# Antibody Fv variants against a gammaproteobacterial S24 family peptidase

The target is an S24 family peptidase from Gammaproteobacteria, or possibly one domain of it.

Target sequence: MLGTIEDKSPILVDVGITDFVDEGAYVFTWLQHLFVKRVQIHDAEHYLLVSDNKSFEPQKARMEDVHFQAKVLGAWNFRKL

Starting Fv, numbered sequentially along each chain: VH: QVQLTESGPGLVAPSQSLSITCTVSGFSDSIRFIHWVRQPPGKGLEWLVVIYGTDRKYYNSALKSRLSISKDNSKSQVFLKMNSLQTDDTAMYYCARNYGMQYWGQGTTLTVSS VL: DIELTQSPATLSVTPGDSVSLSCRASQSVEDSLHWYQQKSHESPRLLIKYATTSLSGIPSRFSGSGSGTDFTLSINSVETEDFGMYFCQQSSDYPLTFGGGTKLEIK

All structures, and all gains, losses and neutral effects described here, are computed rather than measured.

## VH glycine 100 to glutamate

The starting design is the first baseline. It has no reliable modelled position on the target, so VH Gly100, in CDR-H3, has no assignable contacts. The edit gives it an acidic side chain.

The variant is predicted to impair binding and is not kept. Its placement is also uncertain. Glycine allows backbone conformations that other residues adopt poorly, so the loop may need that freedom or lack room for a side chain.

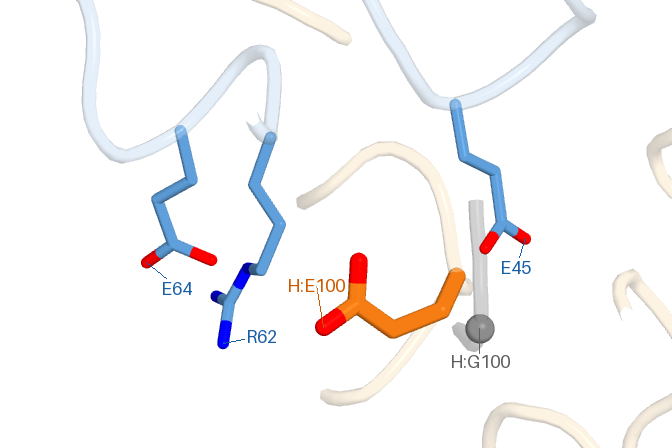
VH glycine 100 to glutamate near target Glu45, Arg62 and Glu64, with the old binder laid onto the new pose and, as in all close-ups, the old side chain gray, the new one orange and target residues blue. These views use one predicted model apiece and draw its polar contacts as dashes; the text follows the consensus of the predictions, so the two can differ.

## VH glycine 53 to histidine

This edit puts an imidazole ring into CDR-H2, replacing a glycine whose partners on the target are unknown.

In silico, the variant underperforms, and the baseline keeps VH Gly53. No dependable pose emerges to explain the loss. A bulky ring could crowd its neighbours or distort the turn of this short loop.

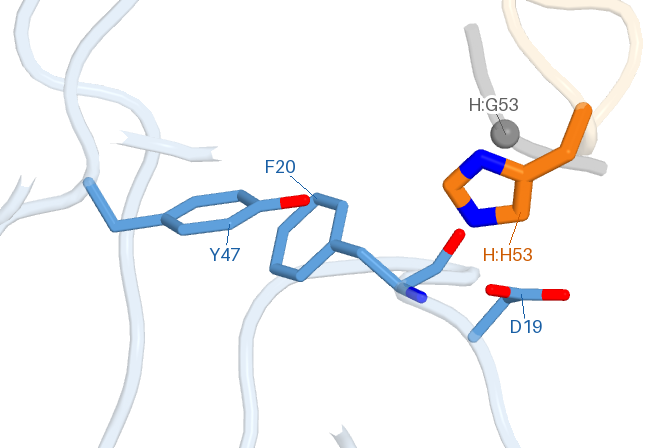
VH glycine 53 to histidine, with target Asp19, Phe20 and Tyr47.

## VL tyrosine 94 to serine

VL Tyr94 lies in CDR-L3 and has no established contacts in the baseline. Serine keeps a hydroxyl group but removes the aromatic ring.

The edit is predicted to impair binding, so tyrosine stays. The variant's docking remains unresolved. One possibility is that the position needs the reach and broad packing surface of the ring, which a hydroxyl close to the backbone cannot replace.

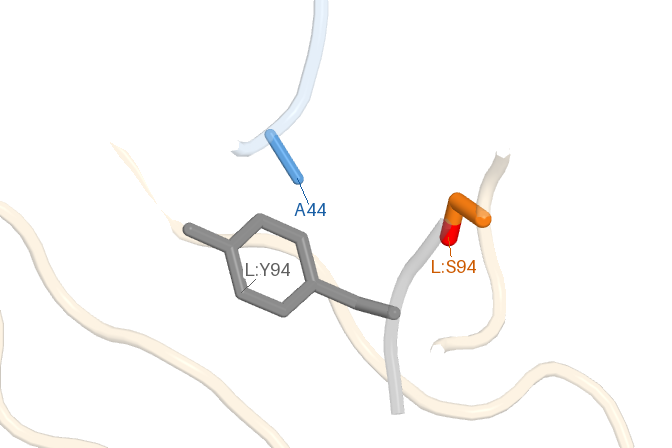
VL tyrosine 94 to serine, with target Ala44.

## VH phenylalanine 33 to aspartate

In CDR-H1, a large hydrophobic residue is exchanged for a short acidic one. What VH Phe33 touches cannot be read from the baseline.

This variant underperforms in silico and is set aside. It too lacks a trustworthy pose. Aspartate offers little nonpolar surface and is costly to withdraw from water, so it would be a poor substitute if the ring normally packs against the target or adjacent loops.

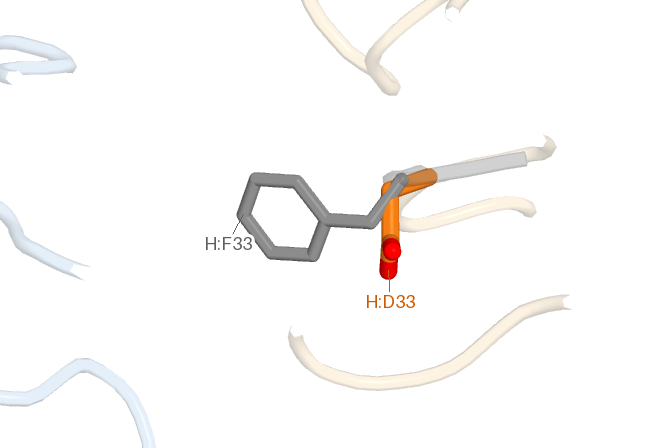
VH phenylalanine 33 to aspartate, with the old binder laid onto the new pose and no target residue close enough to be drawn.

## VH tyrosine 99 to arginine

VH Tyr99, in CDR-H3, likewise has no defined partner. The edit replaces its ring with a long, positively charged side chain.

Predicted binding is essentially unchanged, and the baseline retains tyrosine. The orientation on the target is still in doubt. Arginine has a flat end group that can stack and donate hydrogen bonds, which may let it stand in for tyrosine without adding an advantage.

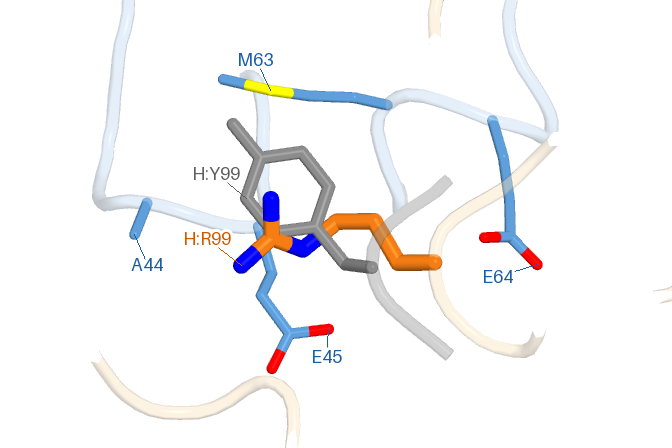
VH tyrosine 99 to arginine, with target Ala44, Glu45, Met63 and Glu64.

## VH tyrosine 99 to glutamate

The same tyrosine, its contacts still undefined, is now replaced by a negatively charged residue.

Glutamate is predicted to impair binding and is not adopted. No contacts can be assigned to it. Since arginine is tolerated, loss of the aromatic ring alone is an unlikely explanation. The position more plausibly disfavors negative charge or needs a larger side chain.

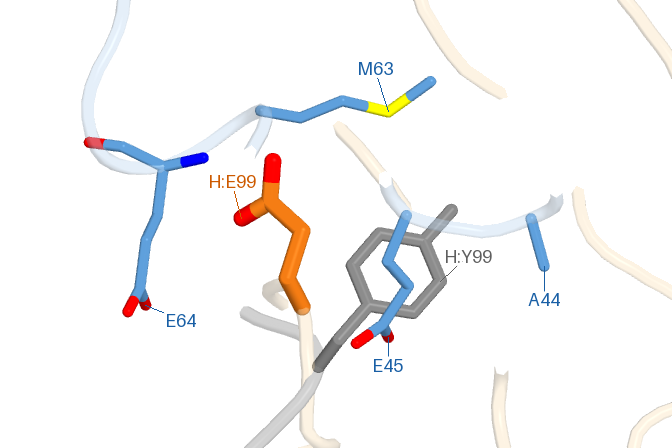
VH tyrosine 99 to glutamate, with target Ala44, Glu45, Met63 and Glu64.

## VL tyrosine 94 to aspartate

This edit returns to VL Tyr94 in CDR-L3, whose partners remain unknown, and introduces a short carboxylate side chain.

The baseline is retained, as the variant underperforms in silico. Its binding mode is undetermined. Serine and aspartate differ in charge but are both small and polar, so their shared deficit suggests that the size or aromatic character of tyrosine matters.

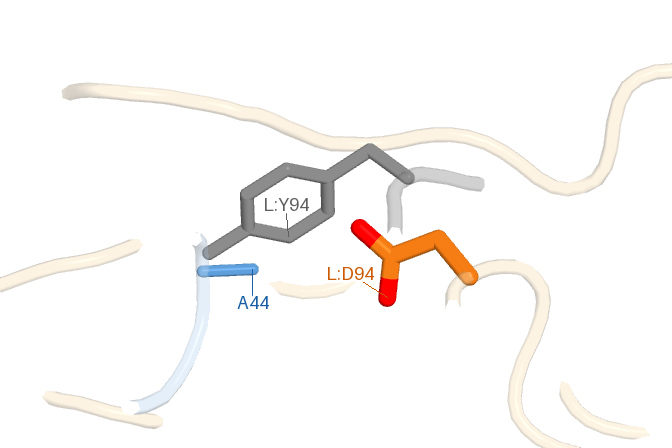
VL tyrosine 94 to aspartate, with target Ala44.

## VL serine 32 to arginine

VL Ser32 is a small polar residue in CDR-L1, with no interactions that can yet be specified. Arginine adds both length and positive charge.

Computation predicts that the edit impairs binding, and serine is kept. Without a credible pose, crowding cannot be distinguished from an unfavorable charge effect.

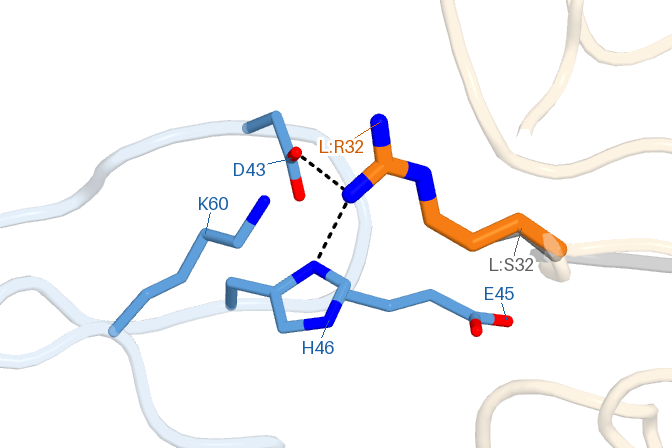
VL serine 32 to arginine, with target Asp43, Glu45, His46 and Lys60.

## VL lysine 49 to tyrosine

VL Lys49 is a framework residue just before CDR-L2, and its relation to the target is unresolved. The edit trades a flexible cation for a neutral aromatic ring.

The tyrosine variant underperforms in silico and is dropped. The model again fails to settle on a placement. The lysine may supply a useful charge, or may fit where a rigid ring does not.

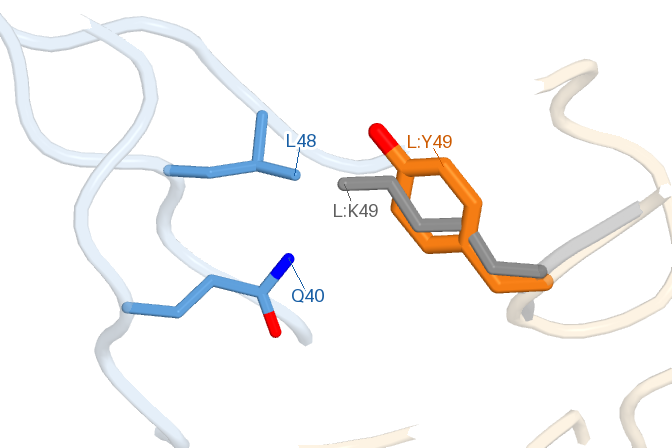
VL lysine 49 to tyrosine, with target Gln40 and Leu48 and the old binder laid onto the new pose.

## VH arginine 32 to tyrosine

Here a basic residue in CDR-H1 becomes aromatic. The baseline offers no dependable contacts for VH Arg32.

The edit is predicted to impair binding, leaving the baseline as it is. The variant's contacts are equally uncertain. Arginine can donate hydrogen bonds to several acceptors at once, and losing that capacity, or its charge, may account for the result.

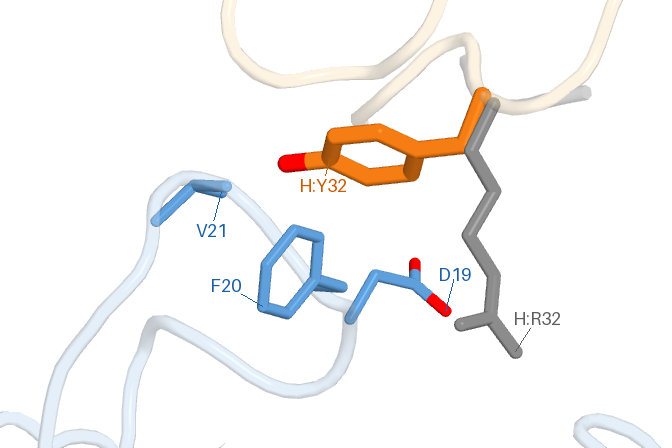
VH arginine 32 to tyrosine, with target Asp19, Phe20 and Val21 and the old binder laid onto the new pose.

## VL aspartate 31 to glutamate

VL Asp31, in CDR-L1, has no identifiable partner in the baseline. Glutamate preserves its charge and lengthens the side chain by one methylene group.

This variant outperforms the baseline in silico and replaces it. The Fv now has an interpretable pose, in which VL Glu31 lightly contacts the target strand residues His46 and Lys60. The added reach may bring the carboxylate closer to the lysine's positive charge, although no salt bridge is modelled and such light contact explains the gain only in part.

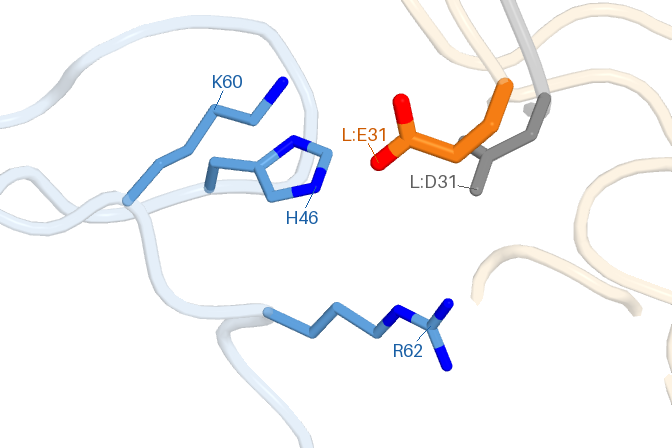
VL aspartate 31 to glutamate, with target His46, Lys60 and Arg62.

## VH threonine 54 to alanine

In the baseline carrying VL Glu31, the backbone of VH Thr54 in CDR-H2 forms a hydrogen bond with Asp19, in a target loop. Alanine removes the hydroxyl and the branching of the side chain.

The edit is predicted to improve binding and is carried forward. In place of the bond to target Asp19, VH Ala54 makes a backbone-to-backbone hydrogen bond with target Phe20 and rests against target Val21. The smaller, nonpolar residue probably lets CDR-H2 settle against this hydrophobic stretch so that the main chains can pair.

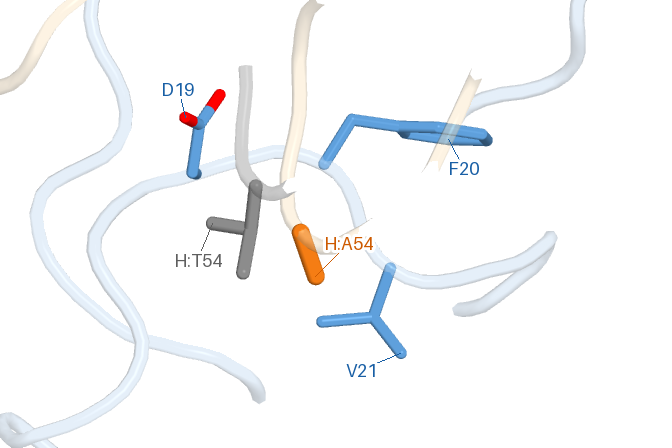
VH threonine 54 to alanine, with target Asp19, Phe20 and Val21.

## VL tyrosine 50 to glycine

The baseline now holds VL Glu31 and VH Ala54. VL Tyr50, in CDR-L2, hydrogen-bonds to target Glu45 and lies against both that residue and target Arg62. Glycine removes the side chain entirely.

The variant outperforms in silico and becomes the baseline. VL Gly50 only grazes target Arg62, but the surrounding contacts rearrange. VL Glu31 gains a salt bridge with target Lys60, and VL His34 gains a hydrogen bond to target Glu45 as VL Ser32 loses its own. Less favorably, VL Glu30 approaches the similarly charged target Asp43, and VH Ala54 no longer rests against target Val21.

The ring may have been holding VL away from a better fit. On this reading, a residue can make reasonable contacts itself while obstructing more useful ones nearby.

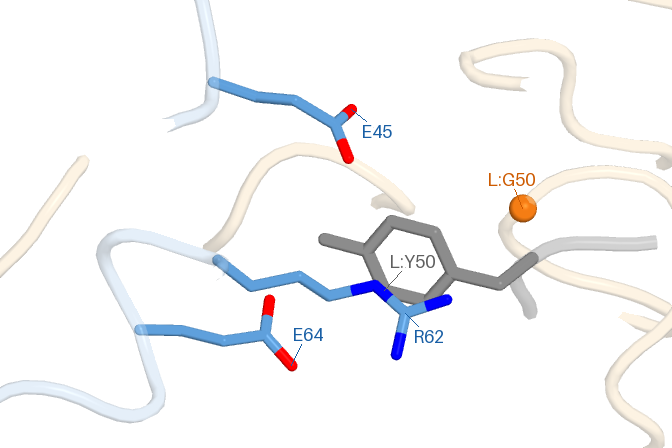
VL tyrosine 50 to glycine, with target Glu45, Arg62 and Glu64.

## VH glycine 100 to proline

In the baseline that includes VL Gly50, VH Gly100 makes marginal contact with target Glu45 and Glu64. Proline restricts the CDR-H3 backbone and removes its amide hydrogen at this position.

Proline is predicted to impair binding, so glycine remains. The new residue brushes the same target glutamates, and the contacts therefore do not explain the loss. Together with the earlier glutamate variant, this suggests that the loop depends on the small size or conformational freedom of glycine.

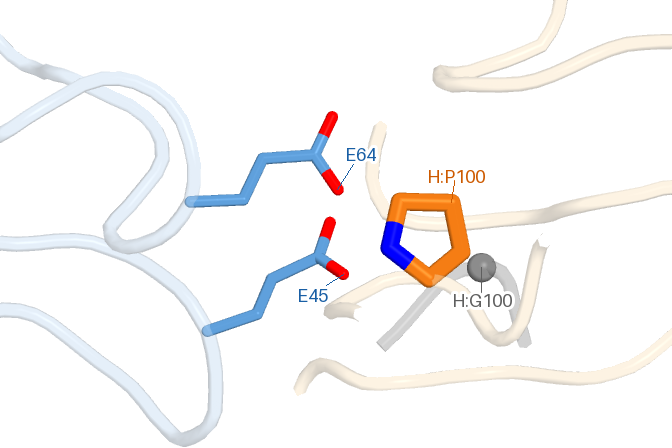
VH glycine 100 to proline, with target Glu45 and Glu64.

## VL aspartate 93 to glutamate

VL Asp93, in CDR-L3, just reaches Ala44 in a target loop. The edit lengthens the side chain and keeps its charge.

The variant performs on a par with the baseline in silico, and aspartate is retained. VL Glu93 has the same faint contact with target Ala44. Extra length presumably brings no benefit because it finds no complementary charge.

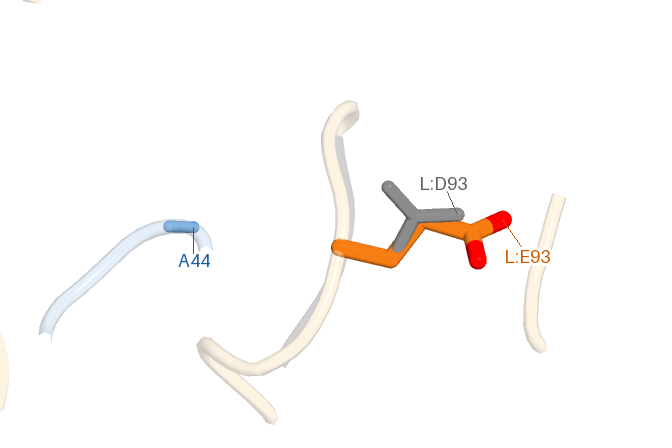
VL aspartate 93 to glutamate, with target Ala44.

## The resulting design

The best design combines VL aspartate 31 to glutamate, VH threonine 54 to alanine and VL tyrosine 50 to glycine. It outperforms the starting Fv by a wide margin in silico, and its interface is modelled with moderate confidence.

Final sequence: VH: QVQLTESGPGLVAPSQSLSITCTVSGFSDSIRFIHWVRQPPGKGLEWLVVIYGADRKYYNSALKSRLSISKDNSKSQVFLKMNSLQTDDTAMYYCARNYGMQYWGQGTTLTVSS VL: DIELTQSPATLSVTPGDSVSLSCRASQSVEESLHWYQQKSHESPRLLIKGATTSLSGIPSRFSGSGSGTDFTLSINSVETEDFGMYFCQQSSDYPLTFGGGTKLEIK

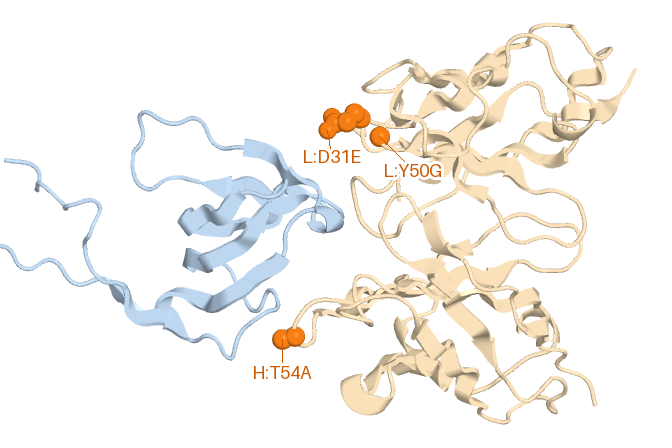
The whole final complex, with the target pale blue, the binder pale orange and the side chains that differ from the start shown as orange spheres.

## What the predictions favor against this target

Around the target's helical Met63 and Glu64, the predictions favor aromatic packing combined with basic residues. VH Phe33 lies against both, VH Tyr52 against Met63 and VH Asn98 against Glu64. VH Arg32 hydrogen-bonds to the backbone of target Met63, Glu64 and Val66, and to target His67. VL Lys49 forms a salt bridge with target Glu64 despite lying against the positive target Arg62. These contacts may explain the predicted cost of replacing VH Arg32, VH Phe33 or VL Lys49.

The target's Ala44–Glu45 loop is matched by large side chains and hydrogen-bonding groups. VH Tyr99 and VL Tyr94 each pack on Ala44 and bond to its backbone, while VL Ser92 pairs with it main chain to main chain. Target Glu45 forms hydrogen bonds with VL His34 and VL Ser91. Nearby, target Lys60 suits acidic partners with enough reach, forming salt bridges with VL Glu30 and Glu31, although Glu30 also sits near the negative target Asp43.

At the target's Phe20–Val21 loop, the predictions favor a small residue at VH position 54 that permits backbone pairing. VH Arg56 adds packing against target Phe20 and Ile41 and a hydrogen bond to the backbone of target Val21. Glycine is preferred over the alternatives tested at VL position 50 and VH positions 53 and 100.

The predictions disfavor acidic residues at VH positions 33, 99 and 100, small polar residues at VL position 94 and arginine at VL position 32. Overall, they favor keeping the aromatic and basic anchors, placing acidic side chains within reach of target Lys60, and trimming bulk where it appears to prevent a close approach.